# Nanobody design against a SnoaL-like protein

The target is a SnoaL-like domain-containing protein from Betaproteobacteria, and the sequence used may cover just one domain. Its site combines helices near the N-terminus with a loop and strand near the C-terminus, offering both charged and hydrophobic side chains.

Target sequence: MTISQAGADNWLRNYGKAWEEAAPQRAGELFTEDCRYYETPFSEPEIGRDGVAKYWQAVPDSQSDVVFQHMVLAVQGQTVIAHWSASFTRLPSGNHVRLDGVFVLEFTDAGLCSSLREWWHREETPPK

Starting nanobody: EVQLVESGGGLVQAGGSLRLSCVASGIELDDRIMAWYRQPPGNERDWVATIGDWFDAYADSVKGRFTVSRDNAKNTLYLQMNSLEPEDTATYYCWDARRKIWGQGTLVTVSS

Numbering is sequential along each chain and follows no antibody scheme. All structures and binding outcomes here are computed predictions, with no measured affinities behind them.

Initially, the binder's CDR2 residues Trp54 and Phe55 lie against the target helix bearing Glu29 and Leu30, while its Tyr37, Trp47 and Thr50 meet the target around Ala110. Each trial is compared with the working design, the best one so far.

## Trial 1: I33M and F55V

Predicted binding after I33M and F55V is far worse than that of the starting design. Binder Ile33 rests against target Glu29, and binder Phe55 against target Glu29, Leu30 and Leu112. The variant cannot be placed reliably. Valine may be too short to replace the ring, though the methionine could also contribute.

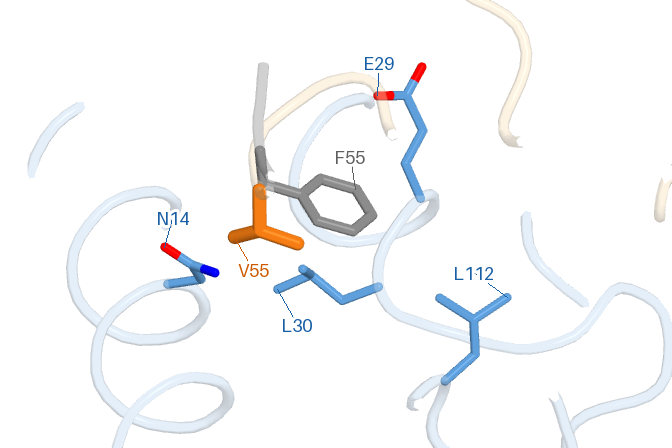
F55V is overlaid on the earlier pose near Glu29, Leu30 and Leu112, with the old side chain gray, the new one orange and target residues blue. These views use one predicted model apiece and draw its polar contacts as dashes; the text follows the consensus of the predictions, so the two can differ.

## Trial 2: F55L and D56S

For F55L with D56S, the predicted binding outlook is strongly negative. Binder Asp56 only grazes target Asn10 and Asn14, so the more visible loss is the ring at 55. Leucine is hydrophobic but lacks that flat face. No dependable pose emerges, and the two effects cannot be separated.

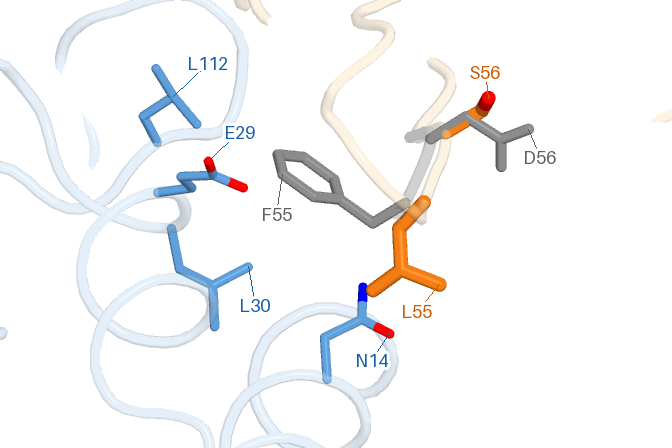
F55L and D56S are overlaid on the earlier pose near target Asn14, Glu29, Leu30 and Leu112.

## Trial 3: F55L and R98M

Expected affinity after F55L and R98M is sharply reduced. Binder Arg98, in CDR3, has only a glancing contact with target Glu33, and the new complex is again uncertain. Leucine at 55 is common to this trial and the previous one, which casts suspicion on it without isolating it.

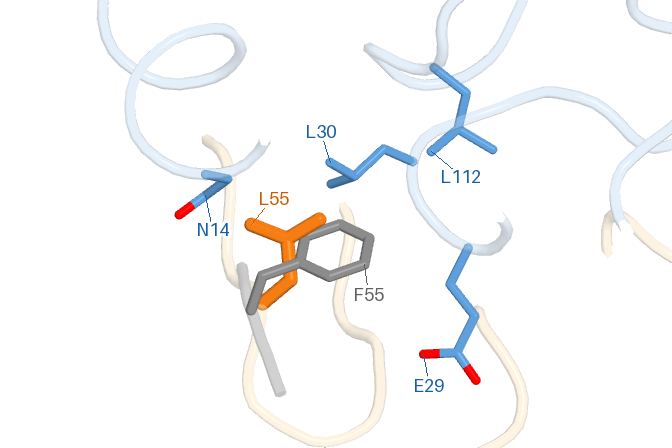
F55L is overlaid on the earlier pose beside target Glu29, Leu30 and Leu112.

## Trial 4: D53E and W54Y

With D53E and W54Y, modelled binding deteriorates badly. Binder Trp54 spreads across target Asn14, Lys17, Ala18, Arg26 and Leu30, hydrogen bonding to Glu29 and the Arg26 backbone. Binder Asp53 sits near the like-charged Glu29, and a longer acid could aggravate that repulsion. The variant has no trustworthy pose to check this against.

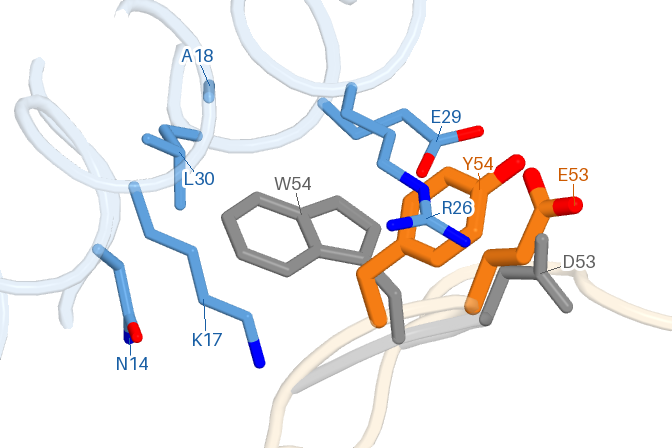
W54Y and D53E are overlaid on the earlier pose near target Asn14, Arg26 and Glu29.

## Trial 5: A57N

After A57N, the nanobody is predicted to bind much worse than the working design. Binder Ala57 just brushes target Asn10, and with asparagine the docking becomes uncertain. The contacts do not explain so large a drop.

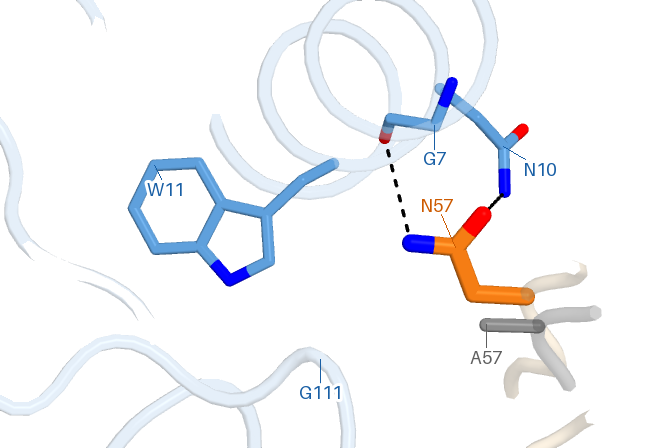
A57N is shown with target Gly7, Asn10, Trp11 and Gly111.

## Trial 6: W54Y and F55Y

The computed outlook for W54Y with F55Y is positive, and this becomes the working design. Binder Tyr54 covers less than the tryptophan, resting on target Arg26 and Glu29. Binder Tyr55 keeps target Leu30 and Leu112, adds Trp11 and Asn14, and hydrogen bonds to the Gly111 backbone, presumably through its hydroxyl. The backbone of binder residues 53 to 55 now hydrogen bonds to Glu29.

Elsewhere, binder Arg98 settles against target Glu33, binder Trp47 trades target Gly111 for Asp109, and binder Tyr37 loses its bond to target Ala110. The interface appears to reseat, and neither tyrosine can take sole credit.

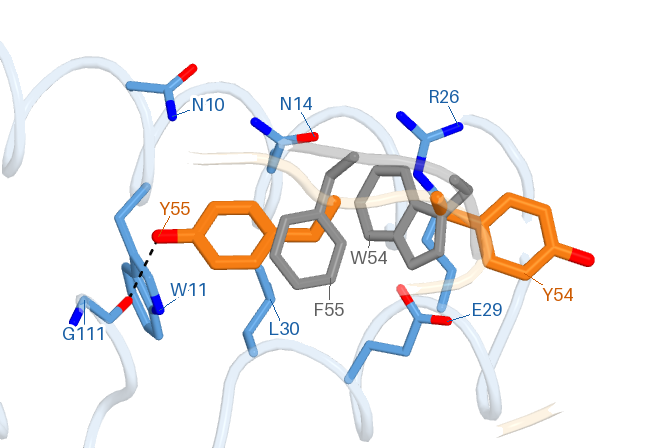
F55Y and W54Y are shown with target Trp11, Asn14, Arg26, Glu29, Leu30 and Gly111.

## Trial 7: D31L

Predicted affinity after D31L falls steeply. Binder Asp31, in CDR1, has no lasting contact with the target, yet the leucine variant finds no reliable placement. An effect on loop shape is possible, but the contacts offer no explanation.

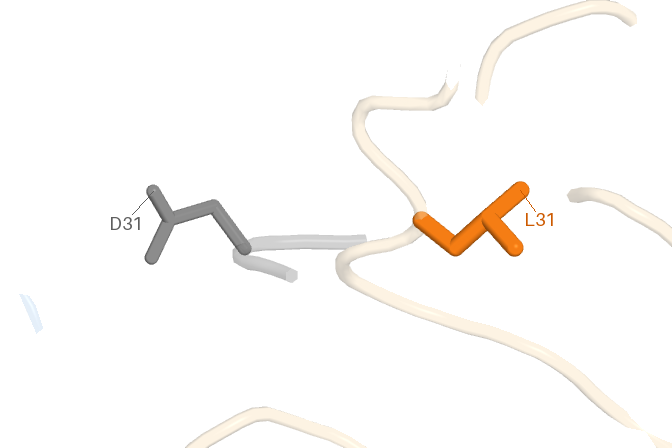
D31L is shown on the earlier pose, with no target residue close enough to draw.

## Trial 8: D31S and Y54F

With D31S and Y54F, binding is expected to deteriorate. Binder Ser31 stays clear of the target, like the aspartate. Binder Phe54 preserves the packing on target Arg26 and Glu29 and the backbone bond to Glu29. The visible loss is indirect, as binder Trp47 leaves target Asp109, and it cannot be assigned to either change.

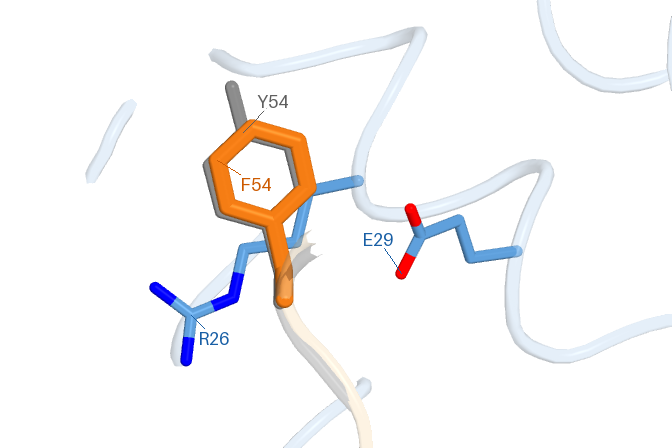
Y54F is shown beside target Arg26 and Glu29.

## Trial 9: T50V and R98V

Modelled binding after T50V and R98V is far below that of the working design. Binder Thr50 hydrogen bonds to the target's Ala110 backbone, and binder Arg98 forms a salt bridge with target Glu33, despite the like-charged Arg49 nearby. Valine side chains can supply neither interaction, which may be why no convincing complex forms.

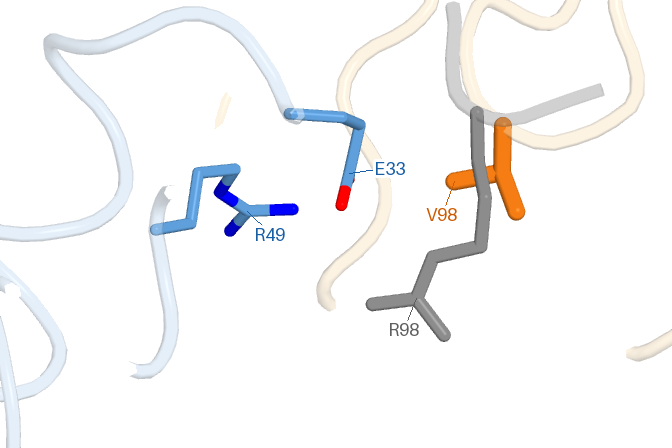
R98V is overlaid on the earlier pose near target Glu33 and Arg49.

## Trial 10: Y54R

Y54R has a strongly negative predicted outlook. It replaces the binder ring lying on target Arg26 and Glu29 with a flexible, positive side chain, and the pose becomes unreliable. Repulsion from Arg26 and loss of the flat surface plausibly outweigh any attraction to Glu29.

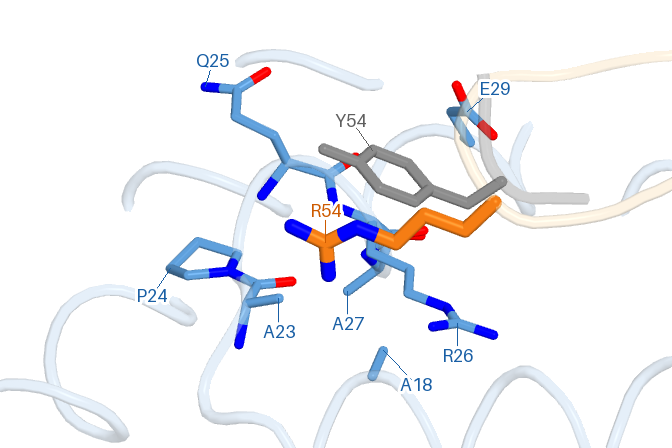
Y54R is overlaid on the earlier pose near target Ala18, Gln25, Arg26 and Glu29.

## Trial 11: D56I

Computed affinity improves after D56I, which is carried forward. Binder residue 56 hydrogen bonds to target Asn10 through its backbone both before and after, while binder Trp47 regains target Gly111. Isoleucine adds no packing of its own, so the benefit may come from shedding a negative charge or steadying the loop.

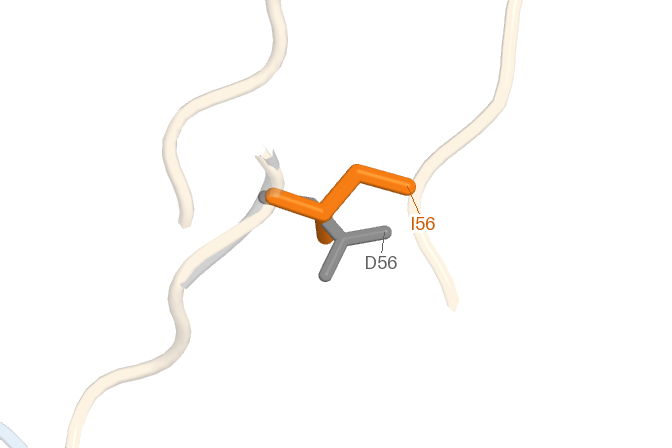
D56I is shown with no target residue close enough to draw.

## Trial 12: D53T and Y54L

With D53T and Y54L, predicted binding deteriorates severely. Threonine removes the binder's acid beside target Glu29, while leucine removes the ring against target Arg26 and Glu29. No credible pose results. Losing the ring is the likelier cause, since arginine at 54 also fares poorly.

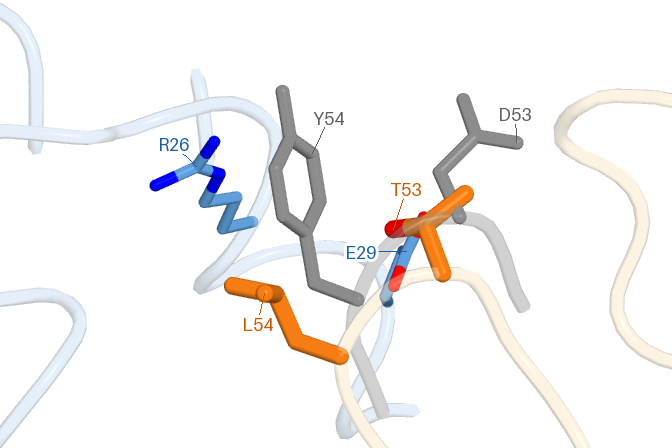
Y54L and D53T are shown with target Arg26 and Glu29.

## Trial 13: Y55F

Binding after Y55F is predicted to be much worse than that of the working design. Binder Tyr55 nestles among target Trp11, Asn14, Leu30, Gly111 and Leu112. Removing only its hydroxyl leaves the complex uncertain, suggesting that the hydrogen bond to the Gly111 backbone anchors this arrangement.

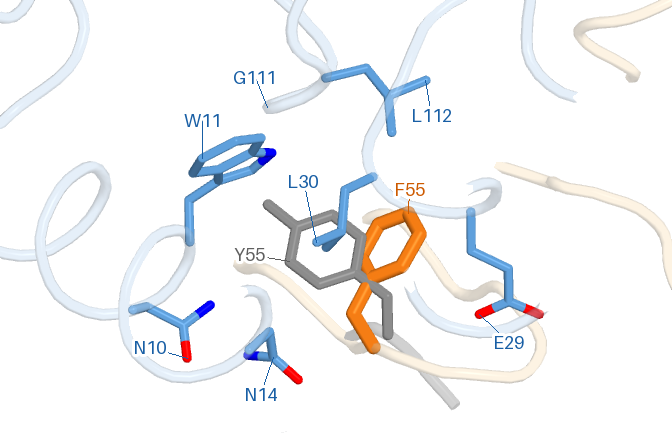
Y55F is overlaid on the earlier pose among target Trp11, Leu30, Gly111 and Leu112.

## Trial 14: D53K and Y55F

The modelled outlook for D53K with Y55F is very negative. A pose does form, with binder Lys53 keeping the backbone bond to target Glu29 but gaining no salt bridge. Binder Phe55 retains most of the tyrosine's packing yet loses target Gly111 and its hydrogen bond. Reversing the charge at 53 apparently cannot compensate.

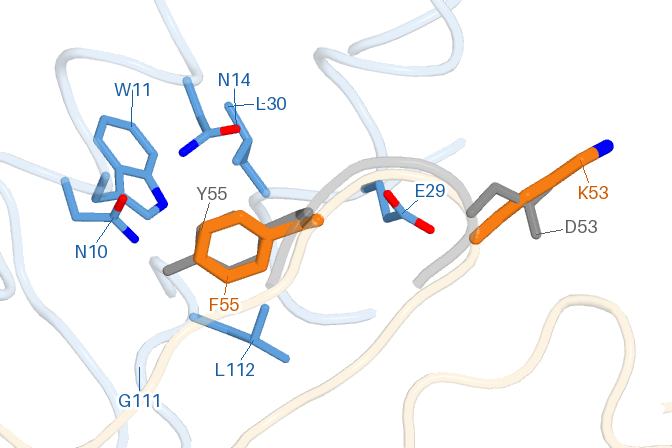
Y55F and D53K are shown with target Trp11, Glu29, Leu30, Gly111 and Leu112.

## Trial 15: Y55T and R98Y

Expected affinity after Y55T and R98Y is greatly reduced, with no dependable docking. Threonine gives binder position 55 a hydroxyl but probably lacks the reach to contact target Gly111. Tyrosine at binder position 98 also forfeits the salt bridge to target Glu33, so either change could be responsible.

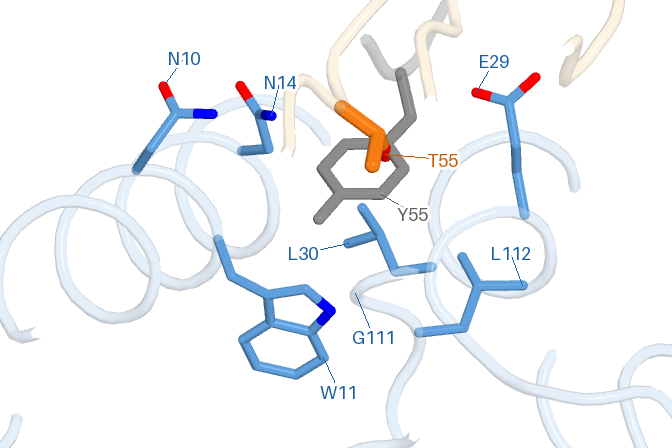
Y55T is shown among target Trp11, Leu30, Gly111 and Leu112.

## Trial 16: D53H and Y55M

With D53H and Y55M, computed binding deteriorates sharply and the pose is unresolved. Histidine removes the binder's negative charge near target Glu29, but methionine offers neither a ring for target Trp11 and Leu30 nor a hydroxyl for Gly111. The result fits a need for tyrosine at 55, without clearing the histidine.

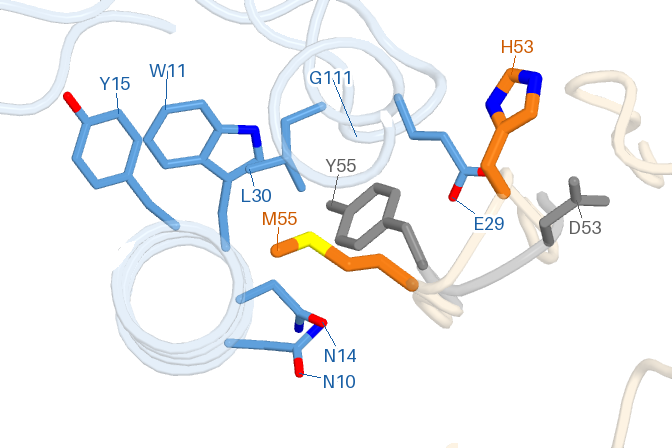
Y55M and D53H are overlaid on the earlier pose near target Trp11, Glu29, Leu30 and Gly111.

## Trial 17: Y54H

Predicted binding after Y54H is worse than that of the working design. Binder His54 still lies on target Arg26 and keeps its backbone bond to Glu29, but no longer packs against Glu29. The smaller, more polar ring seems enough to hold the pose while fitting less well.

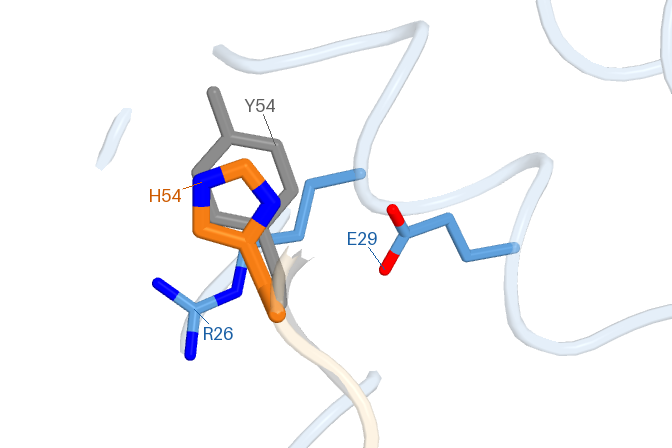
Y54H is shown beside target Arg26 and Glu29.

## Trial 18: D53T and A57N

The predicted outlook for D53T with A57N is positive, and both are kept. Binder Thr53 retains the backbone bond to target Glu29 and replaces charge repulsion with a side-chain hydrogen bond. Binder Asn57 goes beyond alanine's faint contact, packing against target Asn10 and hydrogen bonding to it and to the Gly7 backbone. Binder Tyr37 gains packing and a hydrogen bond with target Asp109, while binder Trp47 leaves target Gly111.

Both changes appear in earlier losing variants, so context matters. The reseated CDR2 may now position asparagine usefully, although this trial cannot divide the credit.

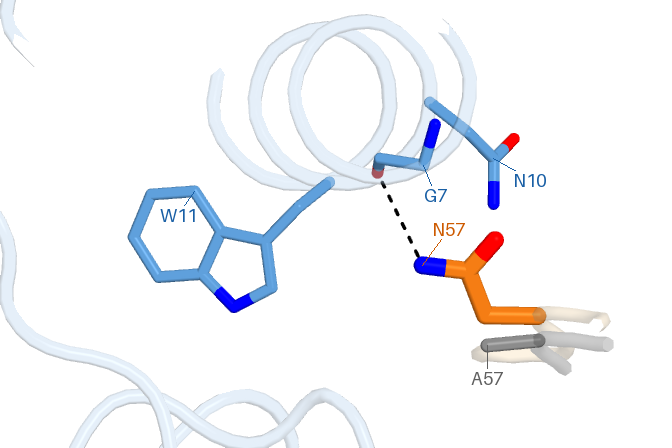
A57N is shown with target Gly7, Asn10 and Trp11.

## The final design

The best design carries D53T, W54Y, F55Y, D56I and A57N, all in CDR2. Its modelled interface is confident, and it is predicted to bind far better than the start.

Final nanobody: EVQLVESGGGLVQAGGSLRLSCVASGIELDDRIMAWYRQPPGNERDWVATIGTYYINYADSVKGRFTVSRDNAKNTLYLQMNSLEPEDTATYYCWDARRKIWGQGTLVTVSS

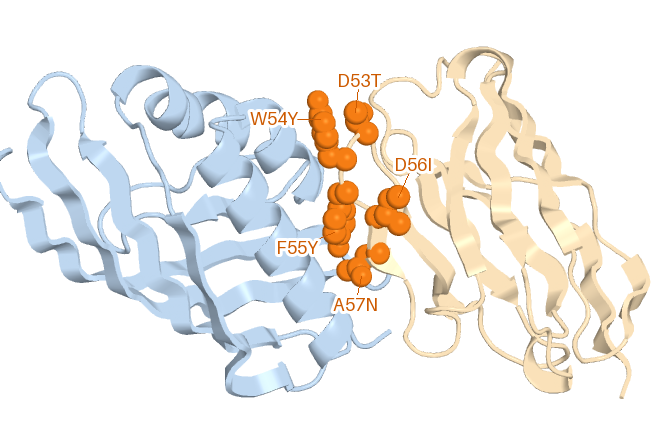
The final complex shows the target in pale blue, the binder in pale orange and side chains that differ from the start as orange spheres.

## What this target wants

The predictions favor a CDR2 whose backbone hydrogen bonds to target Glu29 and Asn10. Binder position 55 prefers tyrosine, with its ring among target Trp11, Asn14, Leu30 and Leu112 and its hydroxyl apparently bonded to Gly111. Position 54 favors an aromatic ring against target Arg26, with tyrosine doing best in the reseated loop. Alongside these tyrosines, the models favor isoleucine at 56 and the pairing of threonine at 53 with asparagine at 57, both neutral hydrogen bonders.

Supporting contacts worth preserving are binder Arg98 with target Glu33, Thr50 with Ala110, Tyr37 and Trp47 with Asp109, Asp60 with Ser4, and Ile33 with Glu29, Arg49 and Leu112, though none is tested alone.

The predictions argue against non-aromatic residues at 54 or 55, losing the Tyr55 hydroxyl, and leucine at 31. An acid facing target Glu29 is probably best avoided too.